The target is Mediator of RNA polymerase II transcription subunit 31, from Bilateria, part of the complex that links gene regulators to the polymerase.

Target sequence, possibly a single domain: MMAGKVLPETEEQNKIRFQVELEFVQCLANPNYIHFLAQRGYLKEQTFVNYLRYLQYWREPEYARYLKYPMCLHFLELLQHEHFRRECVSAQVSNH

The site is mostly helical. Aromatic and aliphatic target residues, including F24, Y33, F36, L37, Y42, F48 and Y51, offer a hydrophobic surface, while R17 and E21 add charge near I16 and V20. Loops around P8 and N30 also take part. The binder is a 63-residue minibinder that meets this site with two helices and a C-terminal loop.

Starting binder sequence: NKKSSDKEERAKELLAEIIKLLARILESDDPEEVAEYYRAIKELFEELDEDFLKEMGFFAEIQ

Folding the sequences together gives this model.
């Protein structure tokens, strides 16, 4: 698990990870993307939920300043709650 | 209509692959394996056309 871990990486690897995580975390600002996650069952998979917990480090000011869509942090926080994740799945089913 | 559906399906396939690789990252303790997963994900994001994602609403502002 990468949350809070200190894995060795080069500067190039760190840059790529930063770019990927920046792109992914900002997708969470989009409700259609969250519905996609619910539709495909990812919000029920513990390994994916653990990754969402790991991404909370983007709430720190030195990372948050790069976000074009800071609303993603609000949804990231909501997704930490099992009740919210269940509601996302139910709404997707309800919407057909 | 049909072209729009094909582009949307492709974008969803790419996003699904991205998420599969992200999940594997959390299960790996091998730094080189993790680096390869991130590189693969970056290439998948680069393949995603911004216009396709806007059409699906993935990168558009919330409405």
């Amino acid at each position: 698990m990468m949350a809070g871990k200190v894995l060795p990486e080069t500067e190039e690897q760190n840059k790529i990870r930063f770019q990927v995580e920046l792109e992914f975390v900002q997708c969470l600002a989009n409700p259609n993307y969250i519905h996609f996650l619910a539709q495909r069952g990812y919000l029920k998979e513990q390994t994916f939920v653990n990754y969402l917990r790991y991404l909370q480090y983007w709430r720190e000011p030195e990372y948050a300043r790069y976000l074009k869509y800071p609303m993603c942090l609000h949804f990231l926080e909501l997704l930490q709650h099992e009740h919210f994740r269940r509601e996302c799945v139910s709404a997707q089913v309800s919407n057909h | 209509n049909k072209k729009s559906s094909d582009k949307e399906e492709r974008a969803k396939e790419l996003l699904a692959e991205i998420i599969k690789l992200l999940a594997r990252i959390l299960e790996s303790d091998d730094p080189e394996e993790v680096a390869e997963y991130y590189r693969a994900i970056k290439e998948l994001f680069e393949e995603l056309d911004e216009d396709f994602l806007k059409e699906m609403g993935f990168f558009a502002e919330i409405q």

All structures and changes in binding here are computed predictions, not laboratory measurements. Each round makes its replacements in the binder, starting from the best design so far.

## Round 1: L26E

How would you characterise the impact of L26E on the bound state?

The bound state is predicted to be essentially unaltered. In binder helix 1, L26 rests against target N50 and Y51. Glutamate gives up that packing for a backbone hydrogen bond to target K5, which also gains a salt bridge with binder D29. The new polar contacts may offset the loss. The replacement is not kept.

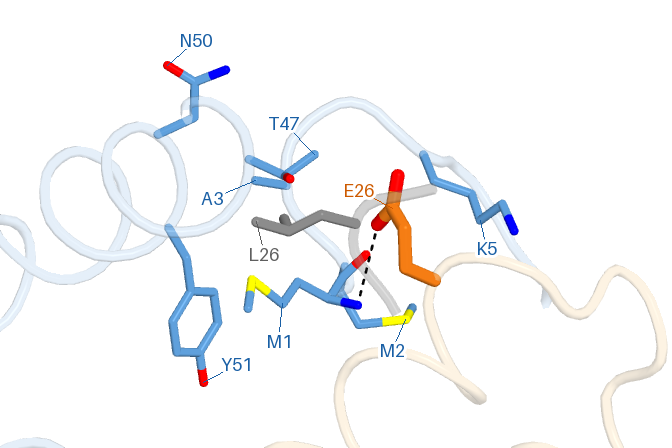
L26E near target K5, N50 and Y51, with the old side chain in gray, the new one in orange and target residues in blue. The close-ups each come from a single predicted structure, whose polar contacts are dashed; the text goes by what most predictions agree on, which may be fewer bonds.

## Round 2: A35V

Is the A35V variant better, worse or the same as the best design so far for binding the target?

Far worse, by prediction. A35, in binder helix 2, lies against target Q13, and with valine the binder can no longer be placed reliably. Valine branches close to the backbone, which may strain the helix or crowd this contact, though there is no dependable structure to confirm it. Alanine stays.

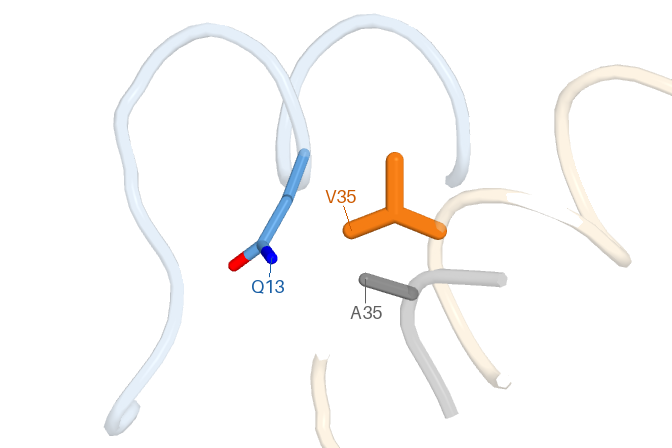
A35V beside target Q13.

## Round 3: F58K

What effect does F58K have on the binder's affinity for the target?

There is no discernible effect on predicted affinity. F58, in the binder's C-terminal loop, contacts target N32, Y33 and F36 and makes a backbone hydrogen bond to N30. Lysine only grazes target N30, P31 and N32, while binder V34 picks up target L7. The aromatic ring seems dispensable, but the replacement is not adopted.

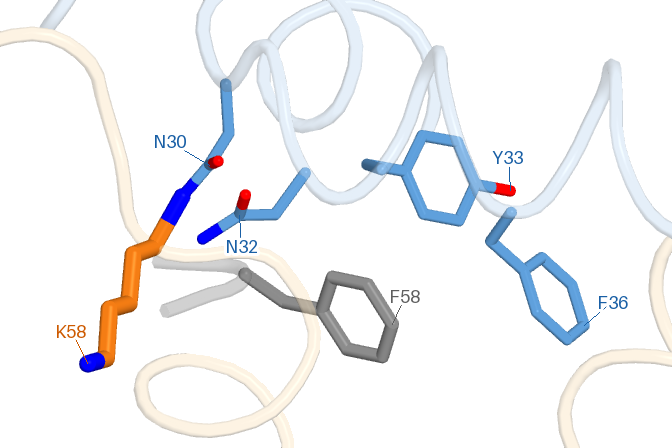
F58K with target N30, N32, Y33 and F36.

## Round 4: I62V

Is I62V favourable or unfavourable for binding?

Neither; it looks neutral in the model. Near the binder's C-terminus, I62 touches target A29, and the shorter valine has no lasting partner. That contact probably contributes little. The starting design remains the best so far.

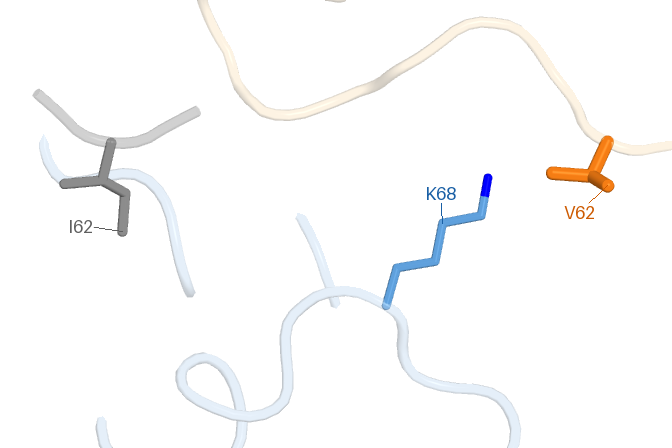
I62V near target K68, with the old binder laid onto the new pose.

## Round 5: I25F, Y38F, K42M

How do I25F, Y38F and K42M together affect the bound state?

Its computed stability is about the same. In binder helix 1, I25 only brushes target K5, whereas phenylalanine reaches L7 and E9. In helix 2, Y38 lies against target R17, V20 and E21 and hydrogen-bonds to E21; without the hydroxyl, the ring meets Q13 instead. Binder M42 keeps the lysine's contact with target I16.

The binder shifts, and its I19 loses target L37 and Y42. Gains and losses may cancel, and none of the replacements is kept.

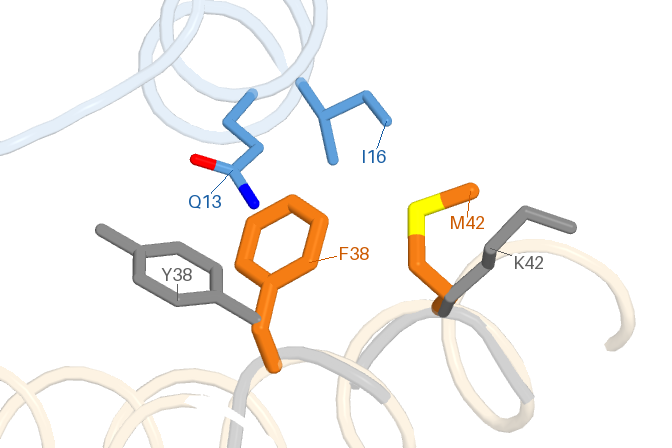
Y38F and K42M with target Q13 and I16, the old binder overlaid on the new pose.

## Round 6: L26P, E27D, A35G

Does the variant with L26P, E27D and A35G bind better, worse or the same as the best design so far?

It is predicted to bind far worse. In binder helix 1, P26 keeps target Y51 but loses N50, and the shorter D27 scarcely reaches target T47. In helix 2, G35 nearly loses target Q13. Proline and glycine both tend to destabilise helices, which may matter more than these modest contact losses, but no single replacement can be blamed. All are discarded.

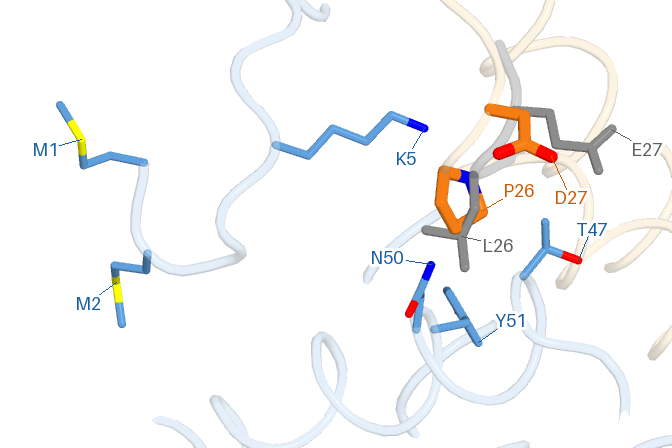
L26P and E27D with target T47, N50 and Y51.

## Round 7: A35H

What does A35H do to affinity for the target?

Predicted affinity increases. Where alanine meets only target Q13, histidine also lies against L7 and E9 and hydrogen-bonds to the backbone of P8. Binder V34 gains target L7, and binder F59 moves from target C27 to Y69.

The flat, polar ring appears to tie helix 2 to the target's N-terminal loop. Since histidine is larger than valine, the trouble in round 2 probably lies in shape or helix preference rather than size. A35H is carried forward.

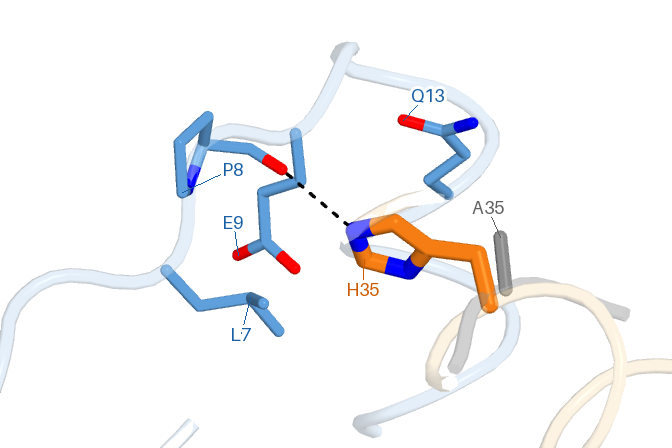
A35H with target L7, P8, E9 and Q13.

## Round 8: F59Y, E61P, I62N

Is the combination of F59Y, E61P and I62N favourable or unfavourable for binding?

Unfavourable, according to the prediction. In the binder's C-terminal loop, F59 and I62 both lean on target Y69, and their more polar replacements hold no consistent contact. Position 61 has no regular partner before or after. Either the lost packing or a backbone restricted by proline could be responsible. The set is dropped.

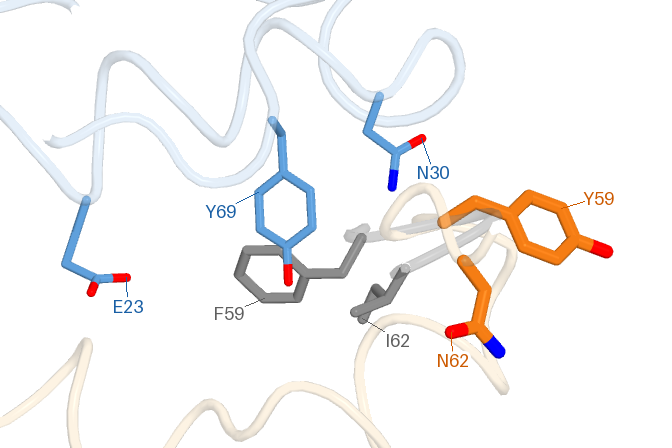
F59Y and I62N with target E23, N30 and Y69.

## Round 9: A16W, S28I, I41R

How would you describe the impact of A16W, S28I and I41R on the bound state?

The modelled bound state is greatly destabilised, and no reliable arrangement emerges. Beforehand, A16 in binder helix 1 skims target F36, R40 and Y42, loop residue S28 has no lasting contact, and I41 in helix 2 sits against target V20. Tryptophan may be too bulky, and arginine would bring charge to a hydrophobic contact, but their effects cannot be separated. None is kept.

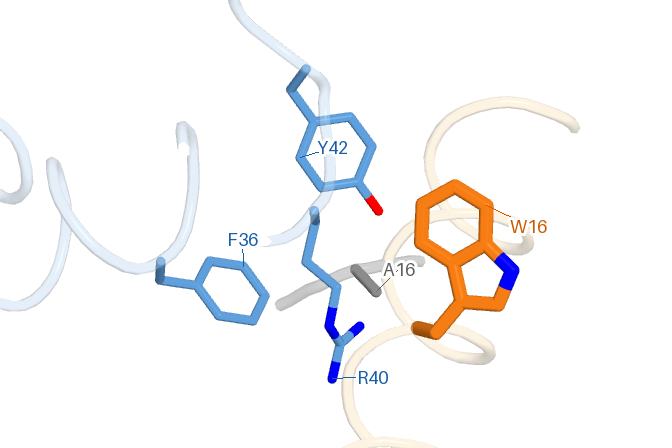
A16W with target F36, R40 and Y42, the variant laid onto the earlier design's pose.

## Round 10: L22D, A23H, F58L

Is the variant carrying L22D, A23H and F58L better, worse or the same for binding?

Worse, in the prediction. In binder helix 1, L22 nestles against target F24 and Y51. Aspartate leaves F24, forms a salt bridge with target R17 and hydrogen-bonds to Y51, but also sits near the like charge of E21. Binder position 23 trades target F48 for T47 and Y51, and loop position 58 trades target Y33 for C27.

The binder moves, and its I19 loses target F36 and L37. The new polar contacts seem not to repay the lost hydrophobic packing. The variant is set aside.

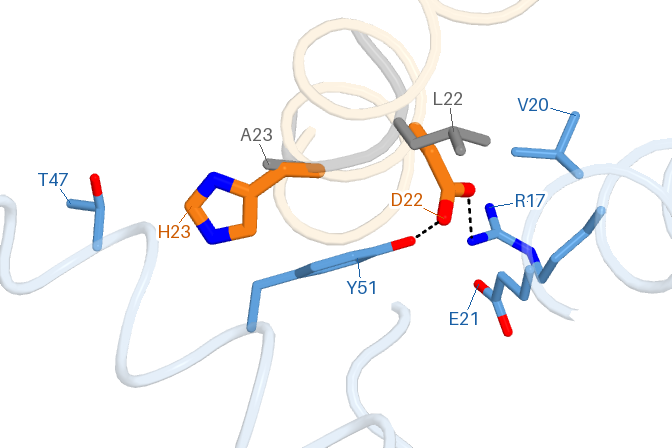
L22D and A23H with target R17, V20, E21, T47 and Y51, the old binder overlaid on the new pose.

## Round 11: I19Y, I41F, F59Y

How does affinity respond to I19Y, I41F and F59Y?

Predicted affinity falls sharply, and the binder's placement becomes uncertain. I19, in binder helix 1, is surrounded by target Y33, F36, L37, Y42 and F48. Binder I41 meets target V20, and binder F59 meets target Y69. Aromatic rings may be too large for the spaces the isoleucines fill, although no replacement is tested alone. The best design so far stands.

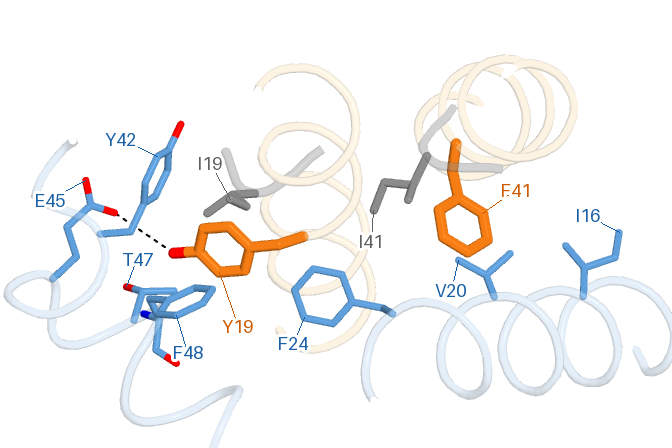
I19Y and I41F with target V20, F24, Y42 and F48.

## Round 12: L22K

Would you call L22K favourable or unfavourable for binding?

Strongly unfavourable, as computed. Leucine in binder helix 1 contacts the rings of target F24 and Y51, while lysine yields no trustworthy complex. Burying a charge against those rings is a likely cost. Together with round 10, this suggests that neither charge suits the position. Leucine stays.

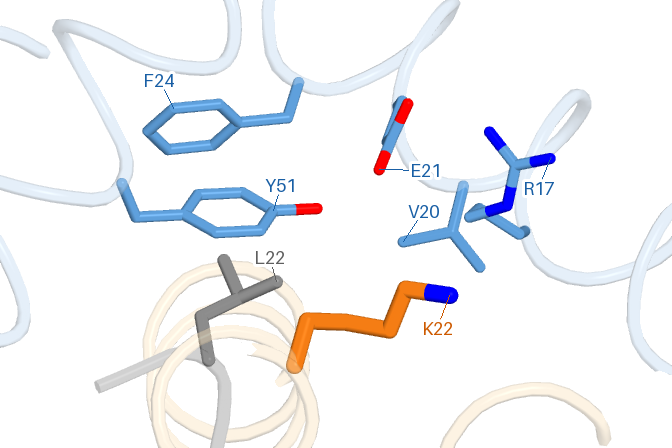
L22K with target R17, V20, E21, F24 and Y51.

## Round 13: I19V, M56Y, G57N

What is the impact of I19V, M56Y and G57N on the bound state?

The bound state is predicted to be stabilised. In binder helix 1, the smaller V19 keeps target L37, Y42 and F48 but releases Y33 and F36. Binder A16 takes over target F36 from binder L15, which gains a backbone hydrogen bond to target Y33. Binder position 56, in helix 2, has no consistent contact either way, and loop position 57 loses a faint touch on target N30 and N32.

Valine may let helix 1 settle more snugly, but indirect effects of the other replacements cannot be excluded. All three are carried forward alongside A35H.

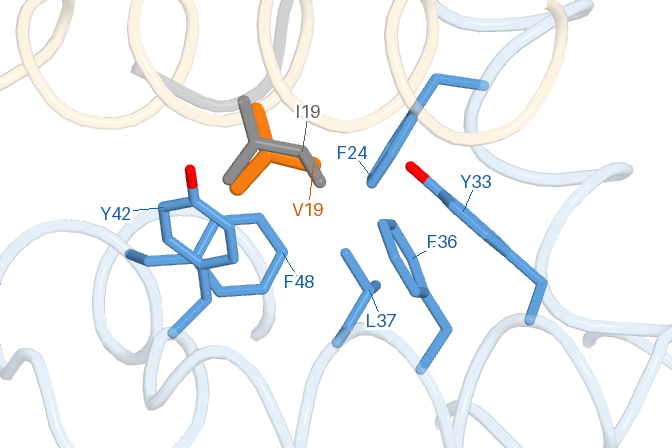
I19V with target Y33, F36, L37, Y42 and F48.

## Round 14: D29E, F45I, A60N

With D29E, F45I and A60N, is binding better, worse or the same as for the best design so far?

It is expected to be far worse. F45, in binder helix 2, spans target E23, F24 and C27. Isoleucine meets target V20 and E23 but loses F24 and C27, and binder L15 loses its hydrogen bond to target Y33. Binder loop positions 29 and 60 have little or no contact before or after. Loss of the ring is a plausible cause, though it is not isolated. The set is rejected.

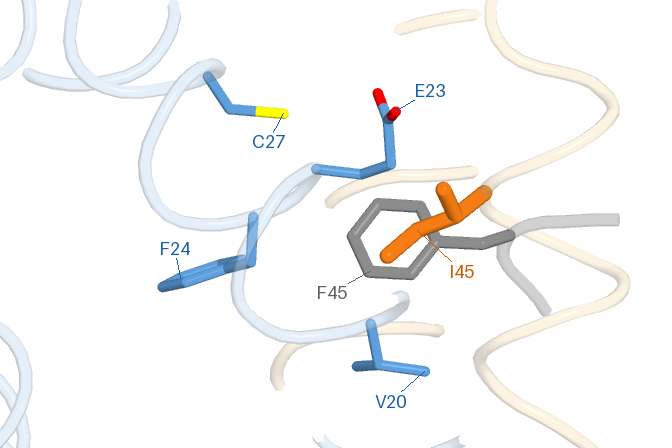
F45I with target V20, E23, F24 and C27.

## Round 15: F58K, F59Y, I62N

How would you evaluate the effect of F58K, F59Y and I62N on affinity?

Computed affinity shows no discernible change. These binder loop positions let go of target Q26, N30, P31 and Y69. The binder repositions, and its L15 gains target F24 and L37, which may compensate. F59Y and I62N also appear in round 8, so E61P may explain that decline, although the background differs. The replacements are not kept.

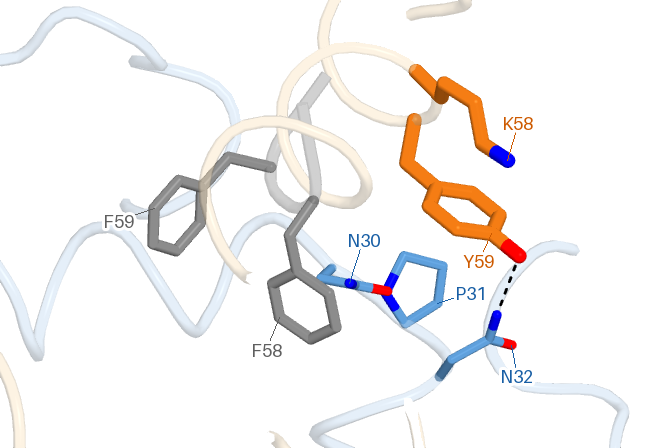
F59Y and F58K with target N30, P31 and N32, the old binder laid onto the new pose.

## Round 16: K12R, V19Q, A60F

Are K12R, V19Q and A60F together favourable or unfavourable for binding?

They are predicted to be highly unfavourable, leaving no dependable bound arrangement. Binder K12, in helix 1, and A60, in the loop, have no regular partners beforehand, whereas V19 sits among target L37, Y42 and F48. A polar amide in that hydrophobic patch is the likeliest problem, though the other replacements may contribute. None is adopted.

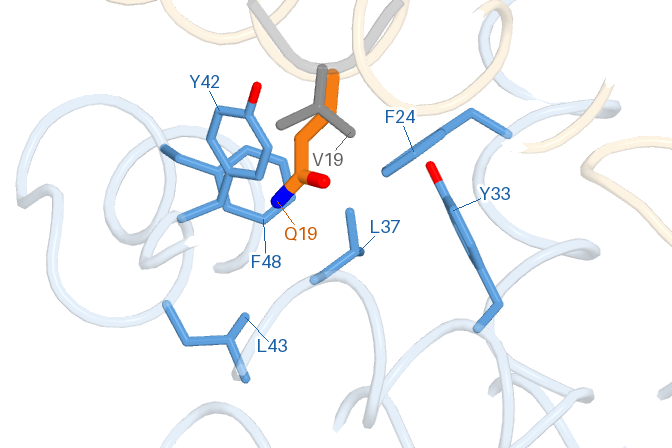
V19Q with target L37, Y42 and F48, the variant overlaid on the earlier design's pose.

## What the predictions favour

The best design overall comes from round 13 and carries I19V, A35H, M56Y and G57N. It is predicted to bind far better than the start, with a confidently modelled interface.

Final binder sequence: NKKSSDKEERAKELLAEIVKLLARILESDDPEEVHEYYRAIKELFEELDEDFLKEYNFFAEIQ

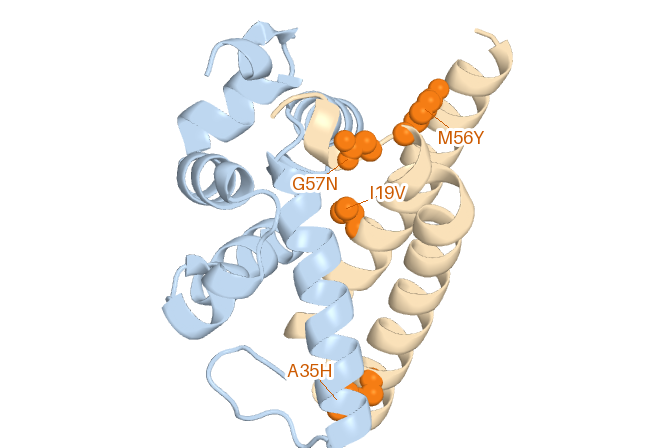
The whole final complex, with the target in pale blue, the binder in pale orange and side chains that differ from the start as orange spheres.

On binder helix 1, the predictions favour aliphatic side chains: valine at 19 against target L37, Y42 and F48, and leucine at 22 against target F24 and Y51. Binder L15 and A16 extend this surface over target Y33 and F36.

On helix 2, they favour histidine at 35, the only replacement that helps when tested alone, reaching the backbone of target P8. They also appear to favour keeping aliphatic I41 against target V20 and aromatic F45 against target E23, F24 and C27. In the final model, binder R39 adds a salt bridge with target E12. The binder's C-terminal loop is more tolerant, especially at 58 and 62.

The clearest things to avoid in the binder are lysine at 22 and valine at 35. Combined replacements also argue, less directly, against aspartate at 22, tyrosine or glutamine at 19, tryptophan at 16, arginine or phenylalanine at 41, isoleucine at 45, and proline or glycine within the contacting helices.